# Editing a nanobody against an Acinetobacter META domain protein

A loop tyrosine stands out on the META domain-containing protein of Acinetobacter, our target: three side chains of the starting nanobody gather against this one residue.

Target sequence: MKIKIIILALLCTACHEKLLSVEETQKLLSQYIWSYTPPNNDIPIELTFKDNQLGAYVSCNYMGGTYKVIEQKIMIPIFFGDAQACAPHIMRQEHFIKMFFLQPIPFKITSRSSNNPKLIFQKEKQEYIFVGTKLSHKNKS

Starting nanobody: QLQLVESGGGLVQAGGSMRLSCAASRNFPIFVMGWHRQAPGKQRELVAKIFFVREKYADSVKGRFTISRDNTKNTVYLQMNSLKVEDTAVYYCAAQPADTGEYYWGQGTQVTVSS

Numbering runs sequentially along each chain, without an antibody scheme. The tyrosine is target Y62, and it meets K49, F51 and R54 of the binder's CDR2 loop. The other binding loops, CDR1 and CDR3, both reach target F80. Every structure and binding effect here is a computed prediction rather than an experimental finding.

Each step makes one edit to the running best, which at first is the starting nanobody.

## Step 1: R54→F

Binder R54 forms a salt bridge with target E46 and lies against target Y57 and Y62. Phenylalanine in this part of the binder is predicted to disfavor binding. The variant cannot be placed reliably on the target, perhaps because an uncharged ring cannot replace the salt bridge. R54 stays.

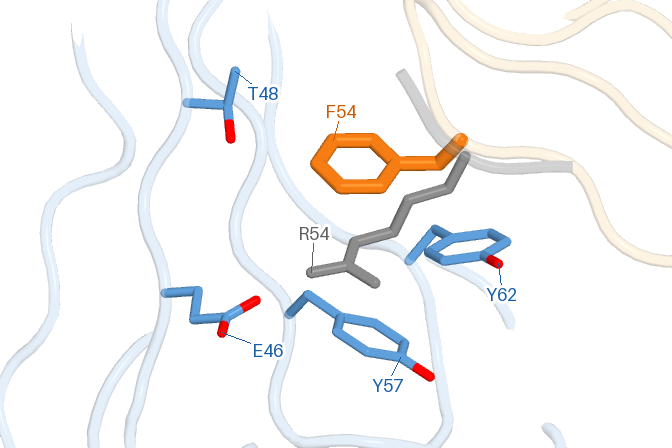
R54→F laid onto the earlier pose, with the old side chain gray, the new one orange, and target E46, T48, Y57 and Y62 blue. Only one of the repeated predictions is pictured each time, with dashes for its possible hydrogen bonds; some don't hold up in repeat predictions, and the text doesn't count them.

## Step 2: T100→V

In CDR3, T100 only grazes target I78 and F80. The model suggests that valine leaves affinity about where it was. V100 just brushes target F80, so exchanging a hydroxyl for a methyl probably matters little this far out. We keep T100.

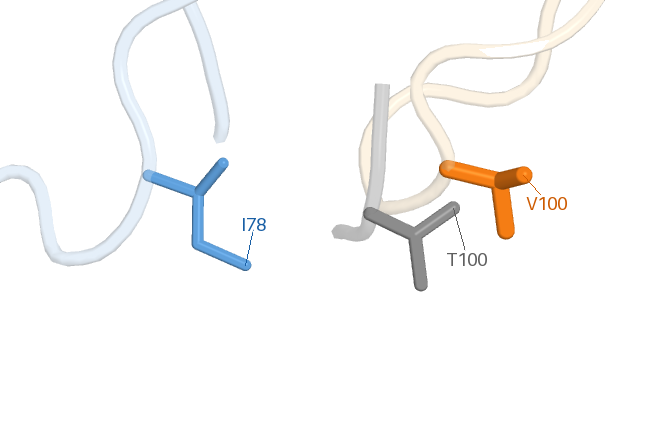
T100→V beside target I78.

## Step 3: E55→A

E55, in CDR2, makes only glancing contact with target Y62. Predicted affinity following E55→A turns out essentially unchanged. Alanine is just as marginal, although binder K56 gains a hydrogen bond to the backbone of target C60. The glutamate appears to contribute little, and the edit is not carried forward.

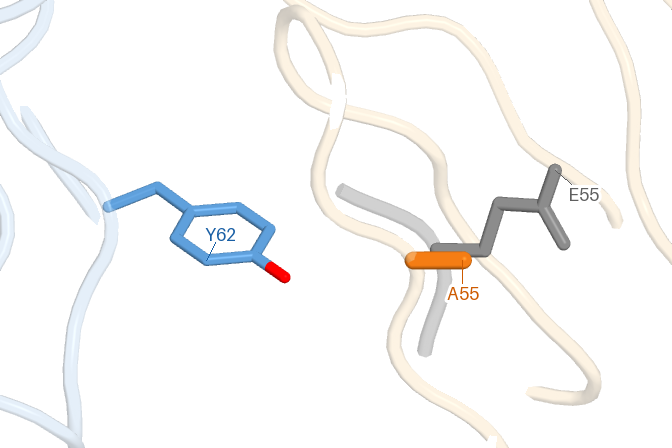
E55→A beside target Y62.

## Step 4: R54→N

Asparagine replaces the binder arginine that reaches target E46, Y57 and Y62. Compared with the running best, this binder shows a loss of predicted affinity. No dependable pose emerges. A short, neutral amide presumably lacks the reach and charge to pair with target E46, so R54 remains.

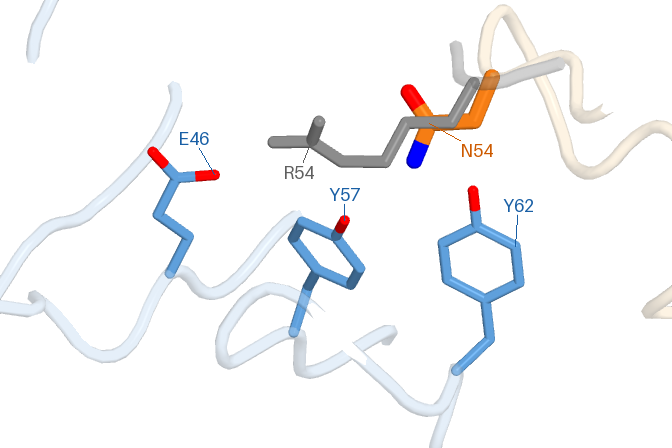
R54→N laid onto the earlier pose, with target E46, Y57 and Y62.

## Step 5: V53→D

V53, in CDR2, rests against target L135. If you put aspartate here, predicted binding goes up. D53 lies against target N139 instead, and binder F31 gains contact with target G65. A charged side chain plausibly suits the target's polar, lysine-rich tail, though no salt bridge appears in this model. This variant becomes the running best.

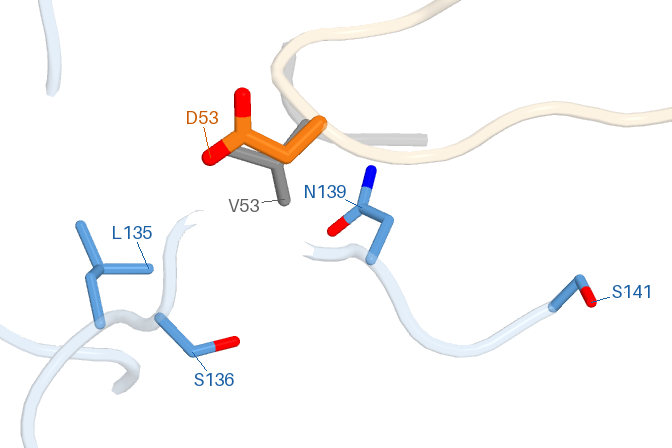
V53→D with target L135, S136, N139 and S141.

## Step 6: F31→W

F31, in CDR1, sits against target G55, M63, G64, G65 and F80. Tryptophan at this position is predicted to disfavor binding strongly.

W31 trades target G55 and G65 for Q53, Y62 and G81. Meanwhile, binder A98 loses its contact with target Q53 and its backbone-to-backbone hydrogen bond with target T66. Glycines let a ring lie close to the main chain, and the larger ring probably cannot fit there without disturbing CDR3. We keep F31.

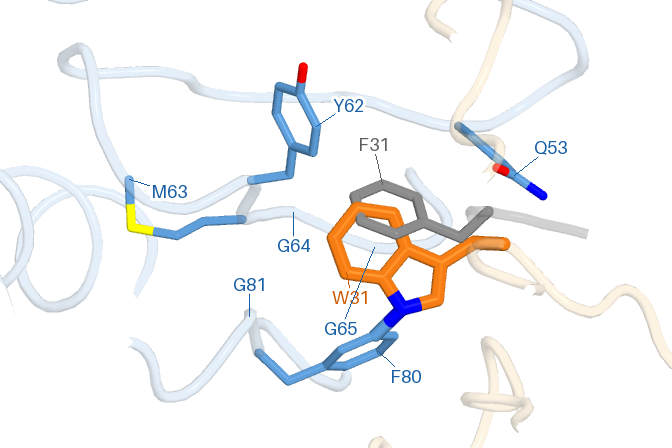
F31→W among target Q53, Y62, M63, G64, G65, F80 and G81.

## Step 7: G101→P

G101, in CDR3, scarcely reaches target F80. The model suggests that proline leaves affinity lower than before. P101 does settle against target F80, but binder F31 loses contact with target G55. Proline restricts the backbone, and that may cost the loop more than the new contact repays. G101 stays.

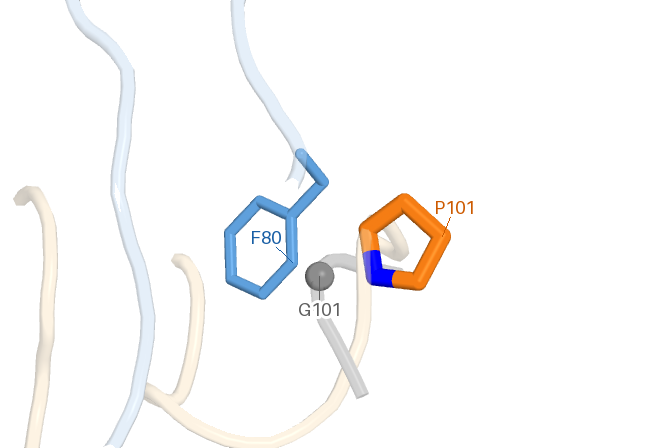
G101→P beside target F80.

## Step 8: R54→F alongside D53

Phenylalanine again replaces the binder arginine that contacts target E46, Y57 and Y62, now with D53 next door. Computed affinity turns out lower. F54 meets target I33 in place of those three partners, while binder D53 gains a salt bridge with target K50. These contacts apparently do not make up for the arginine's, and the edit is dropped.

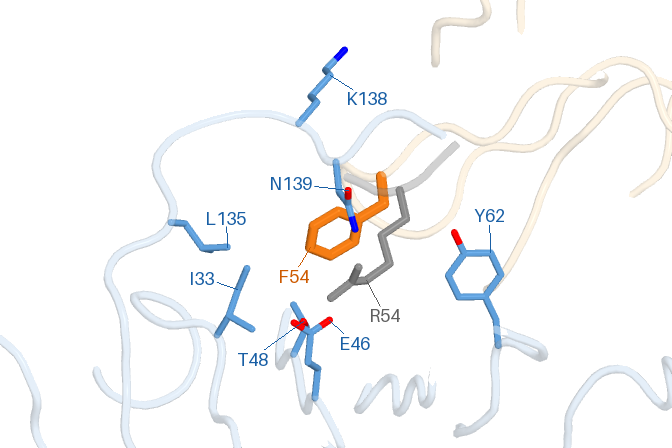
R54→F with target I33, E46, T48, Y62, L135, K138 and N139.

## Step 9: F31→H

Histidine replaces the binder ring covering target M63, F80 and the three glycines. Against the running best, this binder shows a loss of modelled affinity. H31 retains only target G64 and F80. A more polar ring is likely a poorer match for this patch, so F31 remains.

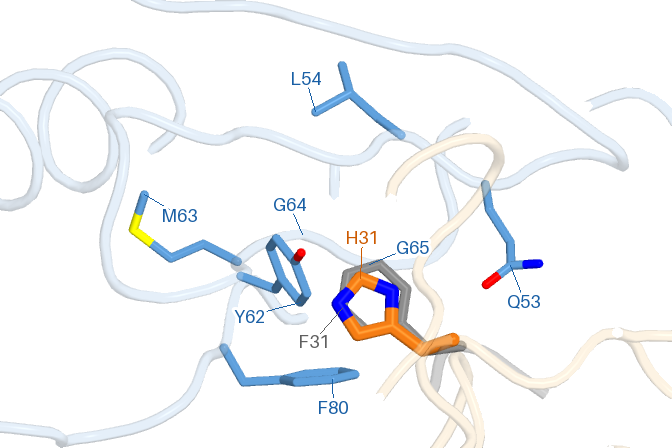
F31→H among target Q53, L54, Y62, M63, G64, G65 and F80.

## Step 10: P97→D

P97, in CDR3, only skims target F80. If you make it aspartate, predicted binding goes up. D97 is no more engaged than the proline, so the contacts do not explain the gain. The running best now carries V53→D + P97→D.

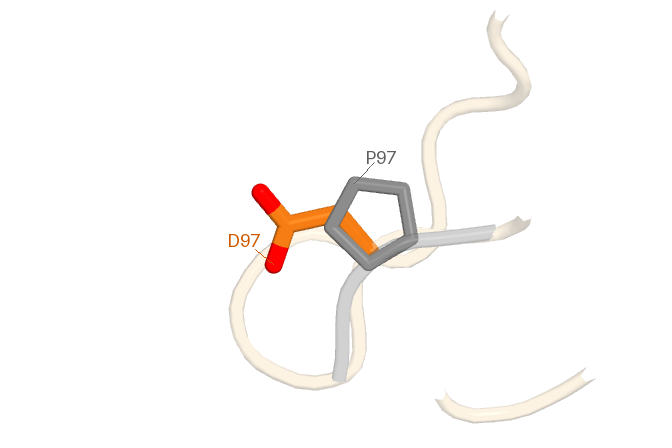
P97→D, with no target residue close enough to be drawn.

## Step 11: F31→N

Binder F31 still covers target G55, M63, G64, G65 and F80. Asparagine here is predicted to disfavor binding strongly. N31 keeps target F80 alone. A small amide probably leaves the patch uncovered and is costly to remove from water. We retain F31.

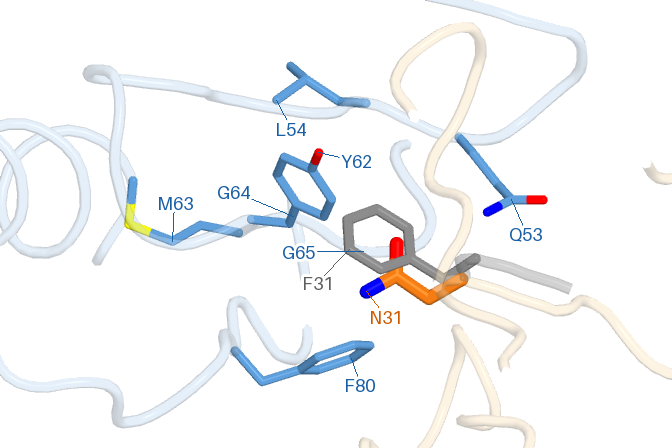
F31→N among target Q53, L54, Y62, M63, G64, G65 and F80.

## Step 12: A98→Q

A98, in CDR3, touches target Q53 and uses its backbone to make hydrogen bonds with target T66. The model suggests that glutamine leaves affinity far lower than before. The variant has no reliable pose. Backbone bonds require a close approach, which a longer side chain may obstruct. A98 stays.

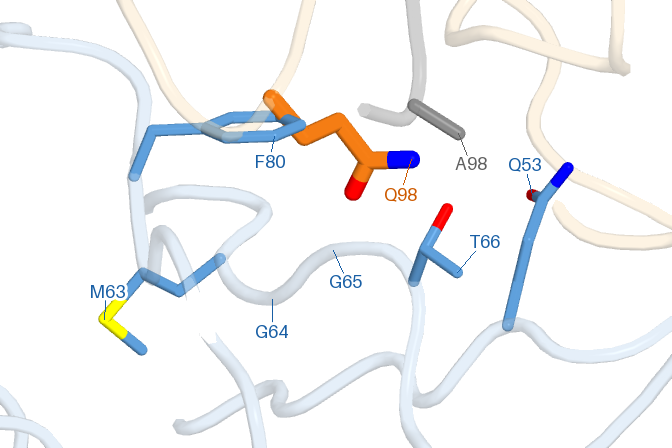
A98→Q laid onto the earlier pose, with target Q53, M63, G64, G65, T66 and F80.

## Step 13: R54→V

Valine replaces the binder arginine that pairs with target E46 and leans on target Y57 and Y62. Predicted affinity turns out much lower. The binding arrangement becomes uncertain, but a short, branched hydrocarbon presumably supplies neither the charge nor the length needed. The edit is set aside.

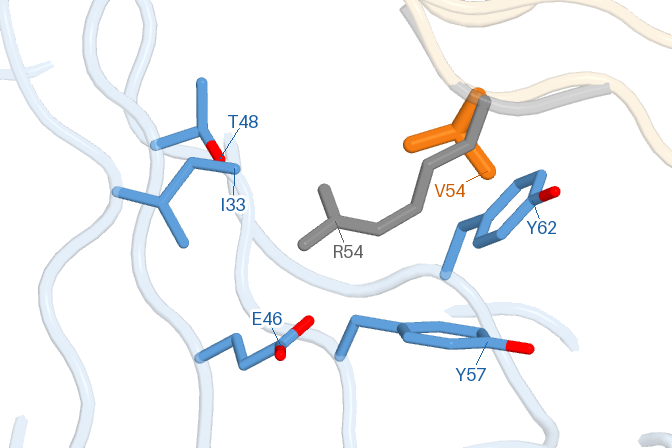
R54→V laid onto the earlier pose, with target I33, E46, T48, Y57 and Y62.

## Step 14: R54→S

Serine now takes the same arginine's place by target E46, Y57 and Y62. Compared with the running best, this binder shows a large loss of predicted affinity. Its pose is also uncertain. As with asparagine, polarity alone seems no substitute for a long, positively charged side chain. R54 stays.

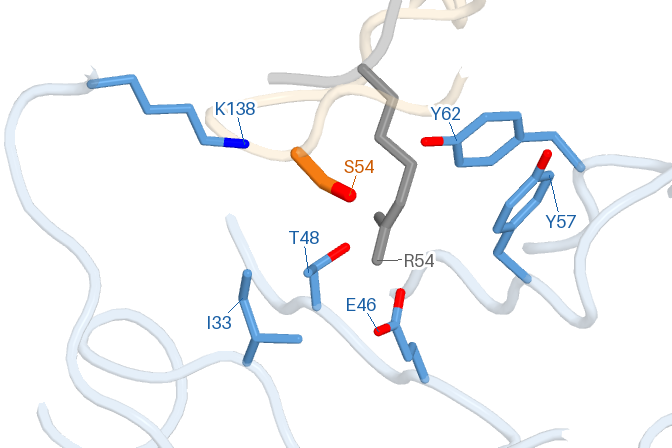
R54→S with target I33, E46, T48, Y57, Y62 and K138.

## Step 15: F31→M

We return to binder F31, over the target's glycines, M63 and F80. If you make it methionine, predicted binding roughly stays put.

M31 touches only target G64 and F80, and binder Y103 loses a hydrogen bond to target D82. Histidine keeps those same partners at position 31 yet fares worse, which suggests that a suitably sized hydrophobic side chain matters more than aromaticity. The running best keeps F31.

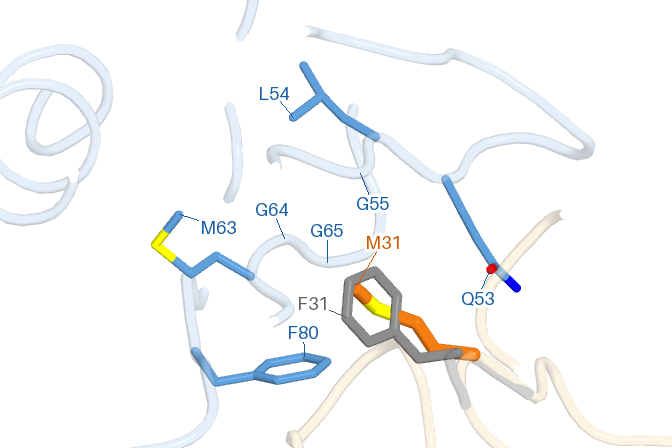
F31→M among target Q53, L54, G55, M63, G64, G65 and F80.

## Step 16: F52→R

F52, in CDR2, spreads across target T48, F49, K50, Q53, L54 and G55. The model suggests that arginine leaves affinity far lower than before. No trustworthy placement results. The edit probably sacrifices broad ring packing while bringing positive charge near target K50. We keep F52.

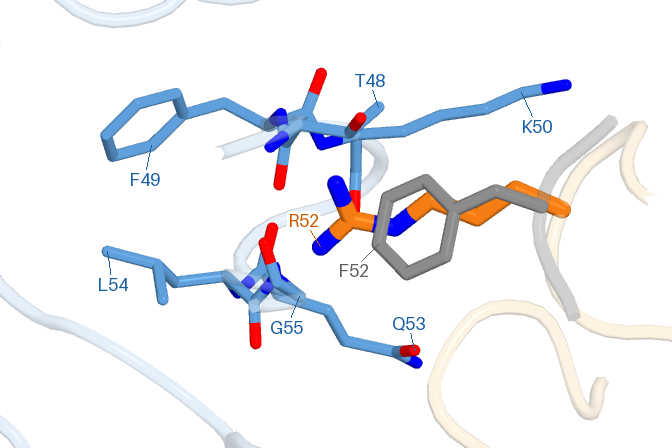
F52→R laid onto the earlier pose, with target T48, F49, K50, Q53, L54 and G55.

## Step 17: I30→T

I30, in CDR1, makes a hydrogen bond from its backbone to target Q53. Computed affinity following I30→T turns out far lower, and the variant cannot be positioned with confidence. Threonine has the same backbone groups, so that bond alone does not explain the loss. Isoleucine may help hold the loop in shape, and it stays.

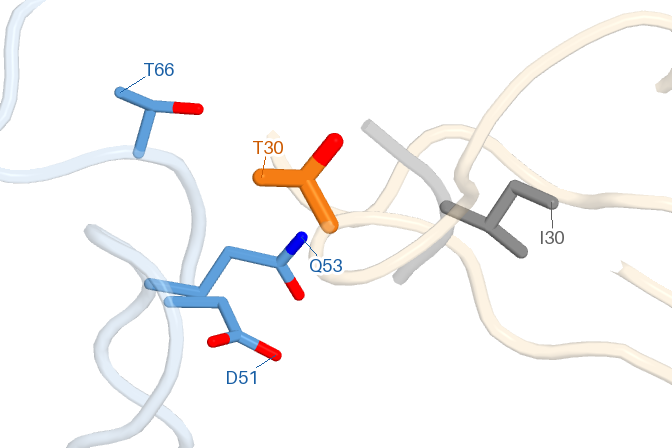
I30→T laid onto the earlier pose, with target D51, Q53 and T66.

## Step 18: F51→L

F51, in CDR2, lies against target G55 and Y62. Compared with the running best, the binder carrying leucine shows a gain in predicted affinity.

L51 keeps target Y62 but gives up target G55, which binder F52 also loses. Binder F31 gains contact with target Q53. The smaller hydrophobic side chain may let the neighboring rings settle more comfortably. This edit is carried forward.

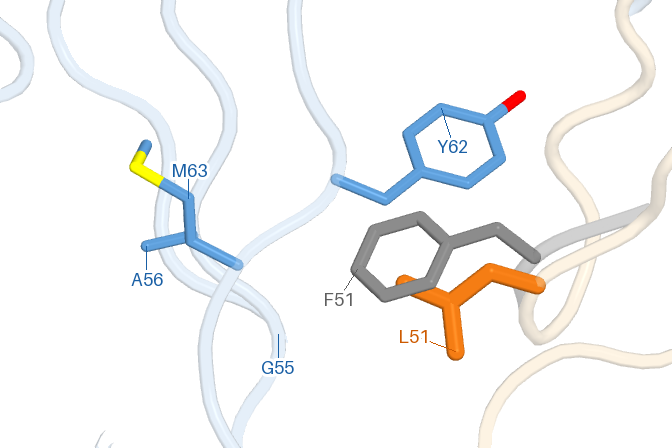
F51→L with target G55, A56, Y62 and M63.

## The resulting design: F51→L + V53→D + P97→D

The overall best carries these three edits. It is predicted to bind far better than the start, and its interface is modelled with confidence.

Final sequence: QLQLVESGGGLVQAGGSMRLSCAASRNFPIFVMGWHRQAPGKQRELVAKILFDREKYADSVKGRFTISRDNTKNTVYLQMNSLKVEDTAVYYCAAQDADTGEYYWGQGTQVTVSS

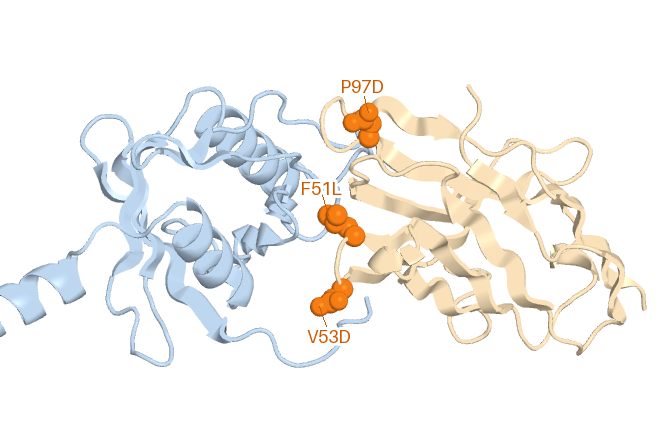
The whole final complex, with the target pale blue, the binder pale orange, and the side chains changed by F51→L + V53→D + P97→D as orange spheres.

## What this target wants from a binder

In CDR2, the predictions favor arginine at 54, which pairs with target E46 while lying against target Y57 and Y62. Phenylalanine, asparagine, valine and serine all lower predicted affinity. The predictions also favor phenylalanine over arginine at binder position 52, leucine over phenylalanine at 51, and aspartate over valine at 53.

In CDR1, they favor a moderately sized hydrophobic side chain at 31, facing the target's glycine patch and F80. Phenylalanine and methionine fare about equally, while bulky tryptophan and polar histidine or asparagine are best avoided. At binder position 30, isoleucine is strongly preferred to threonine.

In CDR3, they favor small alanine over glutamine at 98, where the backbone bonds to target T66, and glycine over proline at 101. Aspartate at binder position 97 improves predicted binding without an evident new contact.

Binder positions 55 and 100 are peripheral and tolerate the edits tried. Elsewhere, avoid judging an edit by added contact alone: G101→P gains a contact and lowers predicted affinity, whereas F51→L gives one up and raises it.